# Side-chain swaps in a minibinder against a Microthrix helix-turn-helix regulator

The binder covered two neighbouring patches on a helix-turn-helix transcriptional regulator from Microthrix. One was a largely hydrophobic stretch near the target's N-terminus, and the other mixed aromatic, polar and basic residues across helices and loops further along the chain.

Target sequence: MRAPSCRTTRVTLSVGYGLGGWCRLRSAVVARDRTRDRAVAEAFGARVRELRLERGMTQEGLAEAAEVHATFVSNLERGYRVPSLPTVLRVAAGLGVSAGRLVDGIEA

Starting binder, 71 residues: SRLRRRIERSYRRNGRRRTLRAAAEYLRRRRERGESIPFLEFEIYELIMEIMPGISQAELSAFHRAVKGID

Predicted structure:
Amino acid sequence: MRAPSCRTTRVTLSVGYGLGGWCRLRSAVVARDRTRDRAVAEAFGARVRELRLERGMTQEGLAEAAEVHATFVSNLERGYRVPSLPTVLRVAAGLGVSAGRLVDGIEA
Amino acid sequence: SRLRRRIERSYRRNGRRRTLRAAAEYLRRRRERGESIPFLEFEIYELIMEIMPGISQAELSAFHRAVKGID
Repeated sequence: MRAPSCRTTRVTLSVGYGLGGWCRLRSAVVARDRTRDRAVAEAFGARVRELRLERGMTQEGLAEAAEVHATFVSNLERGYRVPSLPTVLRVAAGLGVSAGRLVDGIEA
Repeated sequence: SRLRRRIERSYRRNGRRRTLRAAAEYLRRRRERGESIPFLEFEIYELIMEIMPGISQAELSAFHRAVKGID
């Protein structure tokens, strides 16, 4: 099995999925100031994991309840980013708790 | 951000299916080059859910399969 690569960005006649300008994108948010943002993201992820386990849910179970993918739940629990408010709300609903319960005590 | 604007523009011009494929391909290629992508994947995932409300579990599953190069 073979996957397309960015080396072929000039192939215009084939509908190469995502070959337009996407290969040139850079994320400016990676590894910003990690001290405070990382602590918040890790605390939130730990809280999600704690509440999920208290409810006997797998990551897949939470993902289904929150209408997200299991990979996203895994990444969230690992604390890779501070989640958006919509993400907090989806996860709270999936866990059956208030958003306040998720964020209580987390210092920004 | 440039990433947000790219996804928004692609969605407006090419629709949901093509945008999801493009985003997945972008992540997959970076991963295949040895880059750690969980931070970027998280960012893109949240943008997708924000920009494309009502995205289905089937579409999300297809997106993640494409990131892994499966299919």

Initially, binder helices 1 and 2 lay against the first patch, around target Trp22 and Leu25, while helices 3 and 4 covered the second, between target Val68 and Thr87. All structures and outcomes here were computed, and binding was never measured. Each design was made from, and compared with, the best one so far, called the template.

## Design 1: E43Y, Y45W, E46D

With E43Y, Y45W and E46D, predicted affinity fell sharply, and the binder could not be placed reliably. All three sites lay in helix 3. Binder Glu43 had formed a salt bridge with target Arg81, Tyr45 had packed against target Val68, His69 and Phe72, and Glu46 had hydrogen-bonded to target Ser84 and Thr87. The swaps removed a charge, enlarged a ring and shortened an acid, and their effects could not be separated here.

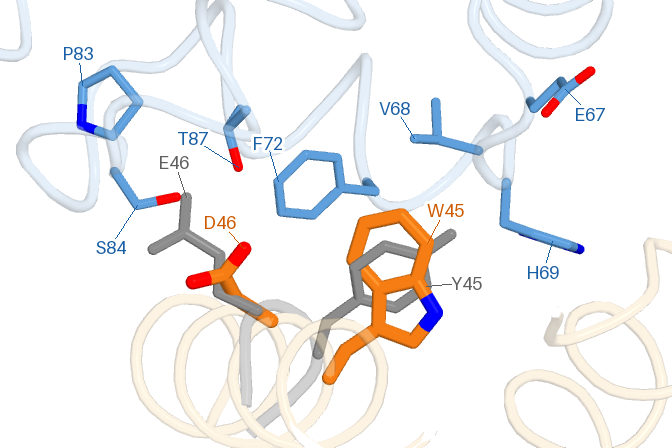
E46D and Y45W laid onto the template's pose, with old side chains gray, new ones orange and target residues, including His69, Phe72, Ser84 and Thr87, blue. In every panel, a dashed line is a polar contact in that particular model; the description keeps to bonds found in a majority of the models.

## Design 2: E25W, Y26D, R29L

The helix 2 swaps E25W, Y26D and R29L made the modelled interface deteriorate, leaving the pose uncertain. Binder Tyr26 had rested on target Trp22 and Leu25 and hydrogen-bonded to the latter's backbone. Binder Arg29 had touched target Cys23, while Glu25 had no stable partner. Aspartate may have suited this hydrophobic patch poorly, but it was not tested alone.

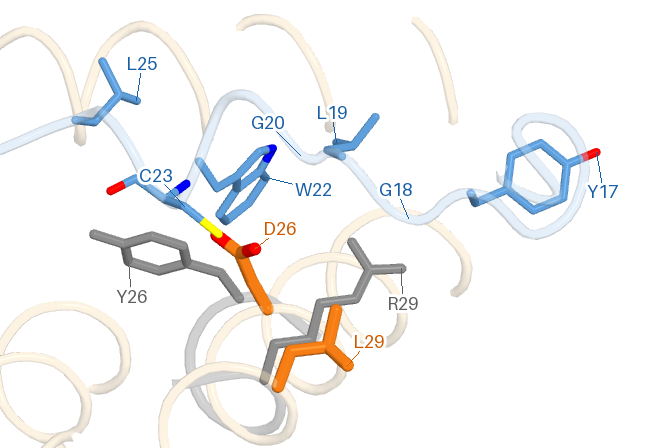
Y26D and R29L near target Trp22, Cys23 and Leu25.

## Design 3: L3K, I7V, E41D

Computed binding went down steeply with L3K, I7V and E41D, and no dependable pose emerged. In binder helix 1, Ile7 had packed against target Trp22 and Leu3 had grazed target Leu25. Glu41, in helix 3, had only brushed target Thr71 and Asn75. These modest contacts did not readily explain so large a loss.

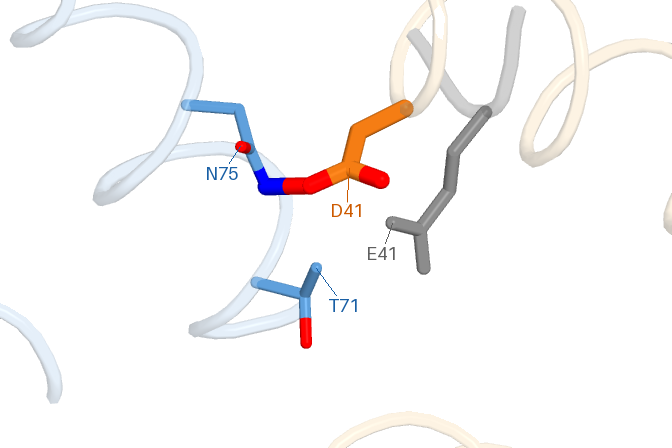
E41D beside target Thr71 and Asn75.

## Design 4: Y45H

Y45H alone left predicted affinity about the same, and the template was retained. The smaller ring in helix 3 still met target His69 and Phe72, but lost the tyrosine's packing on Val68 and its hydrogen bond to the His69 backbone. Elsewhere, binder Arg30 gained a hydrogen bond to target Ser27, and Glu46 left target Pro83. The tyrosine's hydrogen bond appeared dispensable.

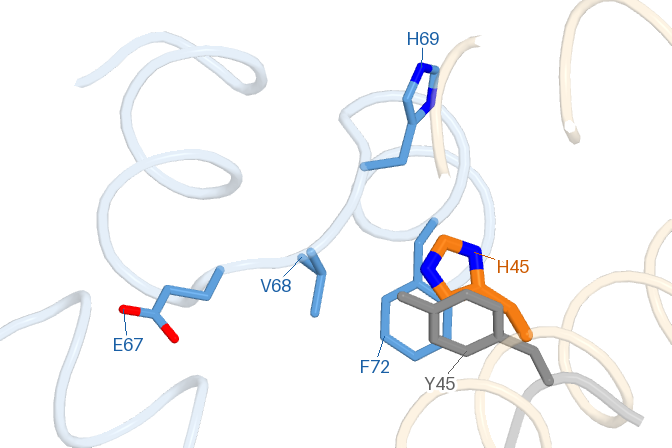
Y45H among target Val68, His69 and Phe72.

## Design 5: E25R

E25R made no appreciable difference to computed binding and was not kept. Neither glutamate nor arginine at this helix 2 position held a lasting contact with the target, which probably explained why reversing the charge mattered so little.

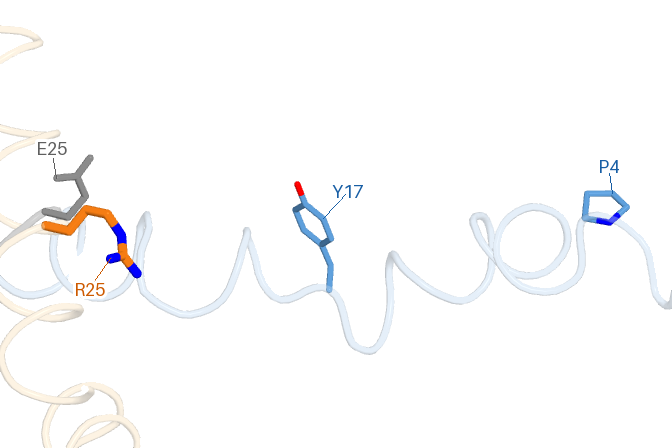
E25R with target Pro4 and Tyr17.

## Design 6: R21T

After R21T, the modelled interaction was essentially unchanged, as was the template. Binder Arg21, also in helix 2, had no consistent target partner, and the shorter, neutral threonine found none either.

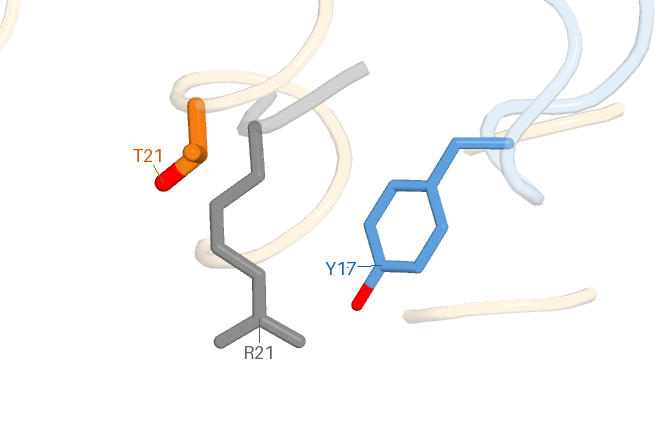
R21T with target Tyr17.

## Design 7: F42N, Y45I, H64Q

The combination of F42N, Y45I and H64Q was expected to reduce affinity greatly, and its pose was unresolved. Binder Phe42 had nestled among target Phe72, Asn75, Leu76, Arg81 and Pro83, with Tyr45 alongside on Phe72. His64, in binder helix 4, had met target His69 and Thr71. Removing these rings together probably stripped away much of the packing, although no single swap could be blamed.

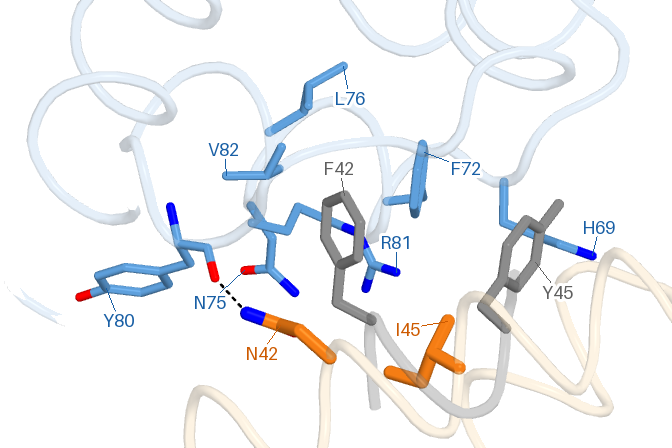
F42N and Y45I with target His69, Phe72, Asn75, Leu76 and Arg81.

## Design 8: E43Y

On its own, E43Y made the modelled interaction much weaker, with no reliable placement of the binder. Neutral tyrosine could not reproduce the salt bridge from binder Glu43 to target Arg81, suggesting that this charge pair anchored helix 3, though the ring's bulk may also have interfered. This swap could have sufficed for the loss in design 1.

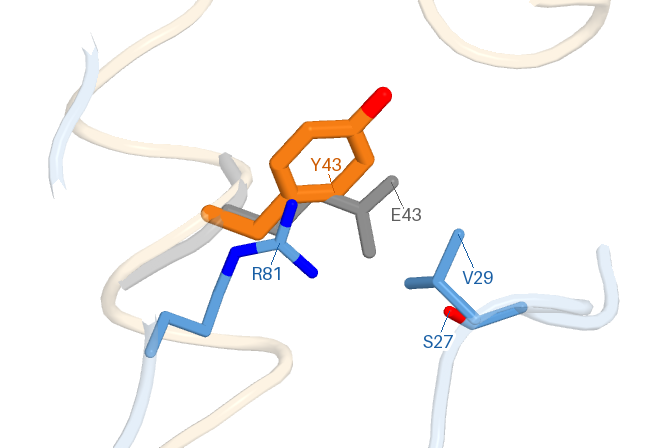
E43Y laid onto the template's pose, near target Ser27, Val29 and Arg81.

## Design 9: Y26F, S36P, Y45H

Together, Y26F, S36P and Y45H improved the modelled interface, and this design became the template. Binder His45 packed against target Val68, His69 and Phe72 without the tyrosine's hydrogen bond. Phe26 did not steadily hold the old contacts with target Trp22 and Leu25, and binder Glu46 lost touch with target Pro83. Loop position 36 had no persistent contact before or after.

The contacts therefore did not explain the gain. Proline might have stiffened the loop preceding helix 3, but neither S36P nor Y26F was tested alone, and Y45H had been neutral by itself.

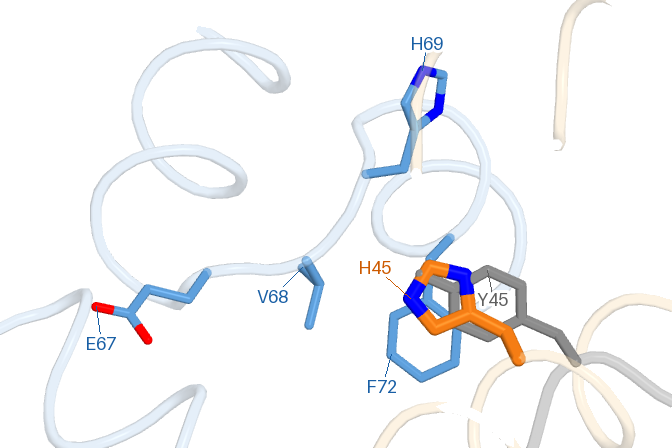
Y45H against target Val68, His69 and Phe72.

## Design 10: F39A

Predicted affinity rose with F39A, which was carried forward. Binder Phe39, early in helix 3, had touched target Val29, Tyr80 and Arg81, whereas alanine touched only Arg81. Binder Arg2, Arg21 and Leu40 gained contacts with target Val29, Tyr17 and Val30, respectively, while Glu43 stopped packing against Arg81 but kept its salt bridge. Removing the ring may have let the binder settle more comfortably against the target.

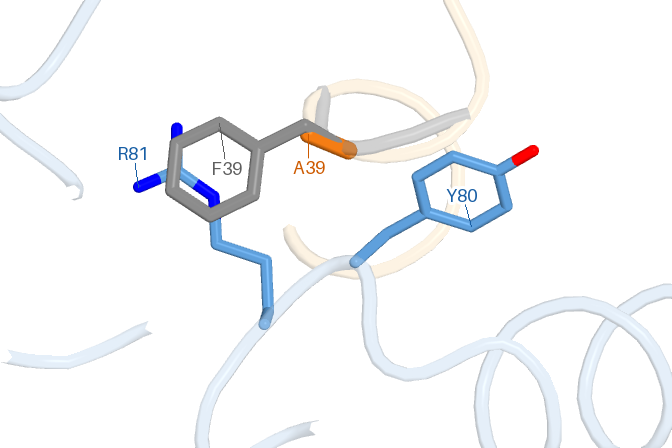
F39A near target Tyr80 and Arg81, with the old binder laid onto the new pose.

## Design 11: P38A

Computed binding held roughly steady with P38A, so the template kept its proline. Alanine at this helix 3 site still packed against target Tyr80, suggesting that a small nonpolar group sufficed. Binder His45 exchanged packing on target His69 for a hydrogen bond to its backbone, and the contacts of binder Arg21 with target Tyr17 and of Glu41 with target Asn75 lapsed.

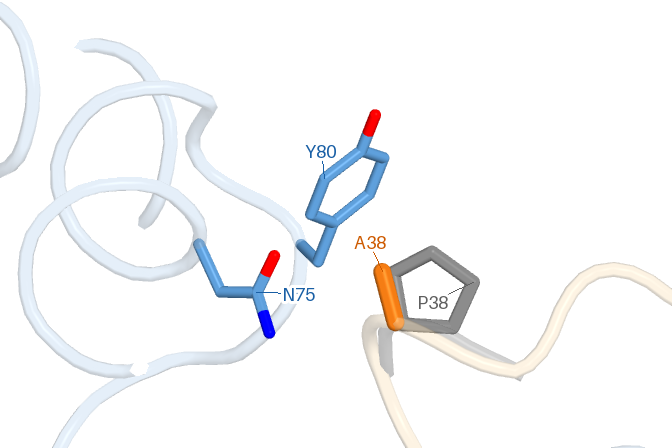
P38A with target Asn75 and Tyr80.

## Design 12: Q57M

Q57M caused a large fall in predicted affinity. Binder Gln57, in helix 4, had hydrogen-bonded to the backbone of target Val68, whereas methionine only packed against Val68 and His69. The pose shifted, and binder Arg2, Arg6 and Arg21 lost their contacts with target Val29, Trp22 and Tyr17. The glutamine's amide may thus have helped to orient the whole binder.

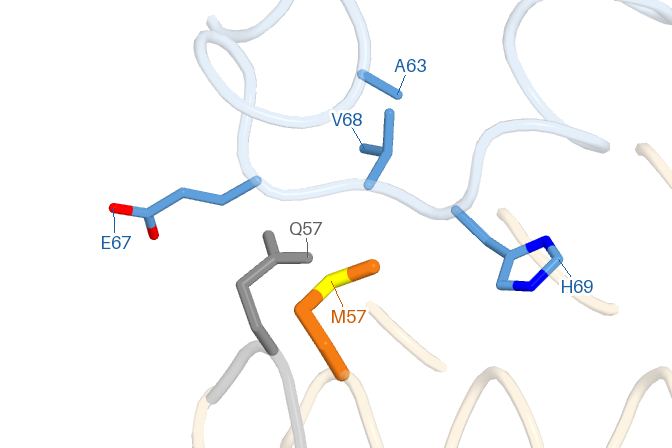
Q57M beside target Glu67, Val68 and His69.

## Design 13: E25R, A39R, Q57R

The modelled interface deteriorated markedly with E25R, A39R and Q57R. Binder Arg39 packed against target Tyr80 and Arg81 and hydrogen-bonded to the Tyr80 backbone, but came close to the like charges of target Arg34 and Arg38. Binder Arg57 traded the hydrogen bond to target Val68 for a salt bridge with target Glu60 and packing on Glu64 and Glu67. Position 25 lost a contact with target Leu19 present in this template. Repulsion and the missing backbone bond may have outweighed the new contacts, though the swaps were not separated on this template.

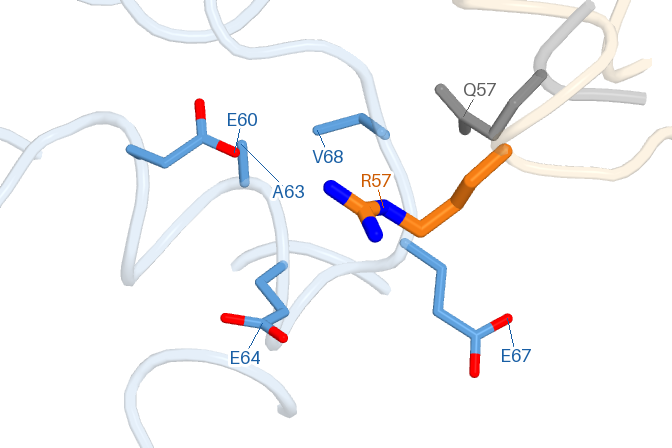
Q57R with target Glu60, Glu64, Glu67 and Val68.

## Design 14: A23V

A23V sent computed binding far down and left the binder without a well-defined pose. Binder Ala23, in helix 2, had packed directly against target Trp22. There was probably too little room for a branched side chain, and valine also favors helices less than alanine does.

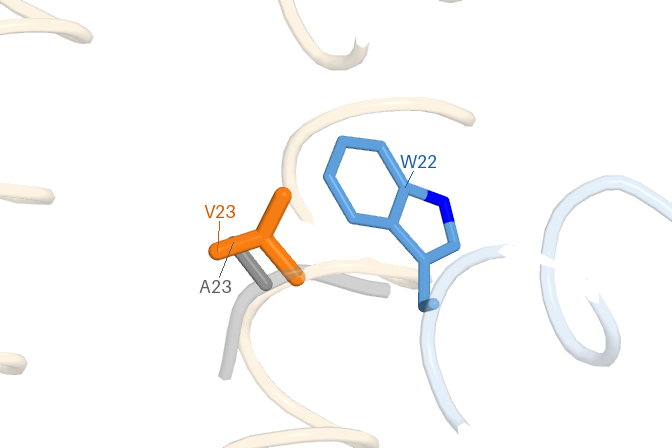
A23V beside target Trp22.

## Design 15: A39R, E46D, Q57F

With A39R, E46D and Q57F, the modelled interaction became far weaker and the pose unreliable. Binder Glu46 had packed against target Phe72 and hydrogen-bonded to Thr87 and to both the side chain and backbone of Ser84, which the shorter aspartate might not reach. Arginine again put bulk and positive charge beside target Arg81, and phenylalanine could not hydrogen-bond to target Val68. Any of these could have contributed.

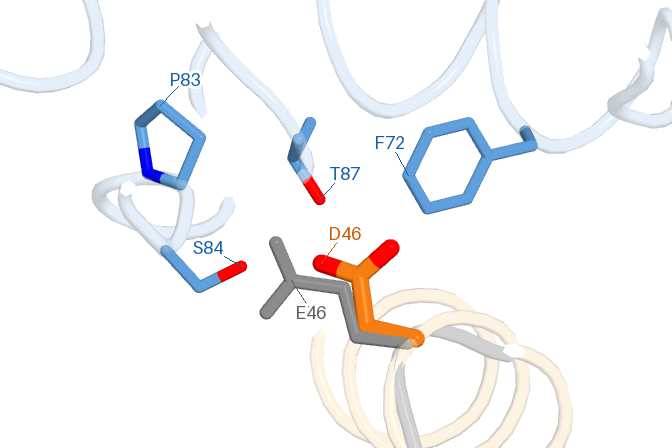
E46D laid onto the template's pose, with target Phe72, Pro83, Ser84 and Thr87.

## Design 16: L40W

L40W was expected to enhance affinity and gave the new template. Binder Leu40, in helix 3, had touched target Val30, whereas tryptophan lay against the loop residues Arg26 and Ser27. Its broad ring probably covered this loop better, and indoles commonly pack well against arginine. Binder Gln57 gained packing on target Glu67, while Arg2, Arg21 and Glu25 lost their contacts with target Val29, Tyr17 and Leu19, suggesting that those were peripheral.

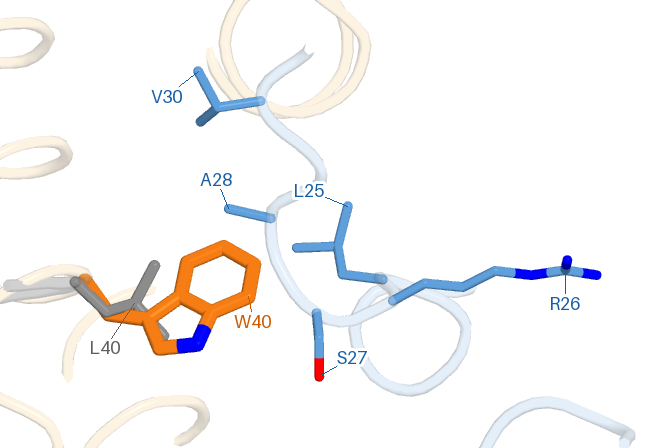
L40W with target Arg26, Ser27 and Val30.

## Design 17: L60K

Predicted affinity fell heavily after L60K, and the binder's position became uncertain. Binder Leu60, in helix 4, had packed against target Val68. Lysine presumably brought a charge into a nonpolar contact, where shedding its surrounding water would be costly.

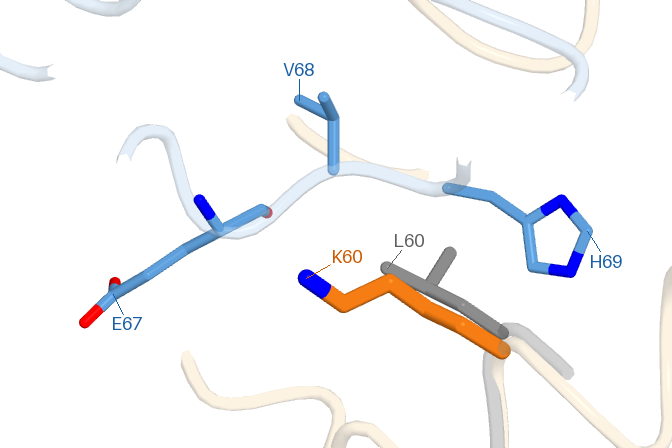
L60K laid onto the template's pose, near target Glu67, Val68 and His69.

## Design 18: A22G

A22G had little effect on computed binding and was not adopted. Binder Ala22, in helix 2, had packed against target Trp22, which glycine only skimmed. Binder Arg30 lost its hydrogen bond to target Leu25, Gln57 left target Glu67, and His45 again exchanged packing on target His69 for a backbone hydrogen bond. The methyl group apparently contributed little overall.

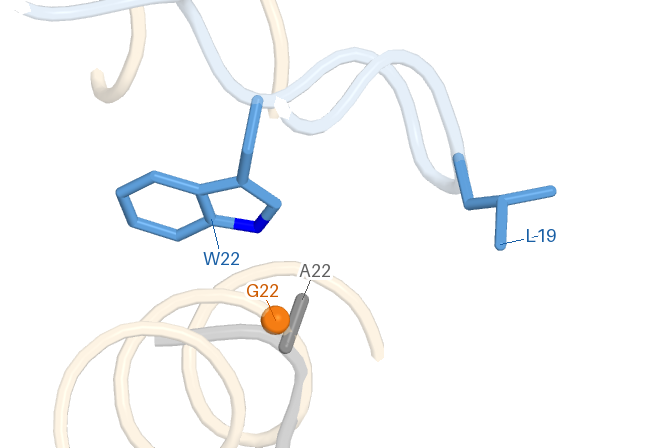
A22G with target Leu19 and Trp22.

## The resulting binder

Design 16 was the best overall, carrying Y26F, S36P, F39A, L40W and Y45H. Its predicted affinity was far above that of the starting binder, and its interface was modelled with confidence. In this complex, binder Phe26 did pack against target Trp22 and Leu25, and Met49 rested on target Arg90.

Final sequence: SRLRRRIERSYRRNGRRRTLRAAAEFLRRRRERGEPIPAWEFEIHELIMEIMPGISQAELSAFHRAVKGID

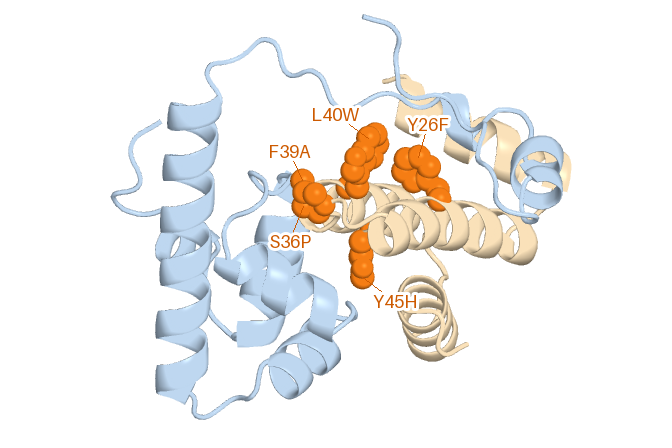
The whole final complex, with the target pale blue, the binder pale orange and side chains that differ from the start as orange spheres.

## What the predictions favored on this target

Helix 3 carried most of the interface. The predictions favored glutamate at binder position 43, paired with target Arg81, a small residue at 39 and tryptophan at 40, against target Arg26 and Ser27. Position 45 accepted histidine or tyrosine beside target Phe72. Binder Phe42, packed among target Phe72, Leu76 and Pro83, and Glu46, bonded to target Ser84 and Thr87, also looked worth keeping, although they were changed only in combinations.

On the flanks, the predictions favored alanine at binder position 23 against target Trp22, and glutamine at 57 and nonpolar leucine at 60 near target Glu67 and Val68. Binder Phe26 and Pro36 were supported only as a group with His45. Positions 21, 22, 25 and 38 tolerated the single swaps tried.

The clearest changes to avoid were branching at binder position 23, tyrosine in place of the acid at 43, methionine at 57 and lysine at 60. With less certainty, the predictions also argued against aspartate at 26 or 46, and against arginine at 39, next to the target's own arginines.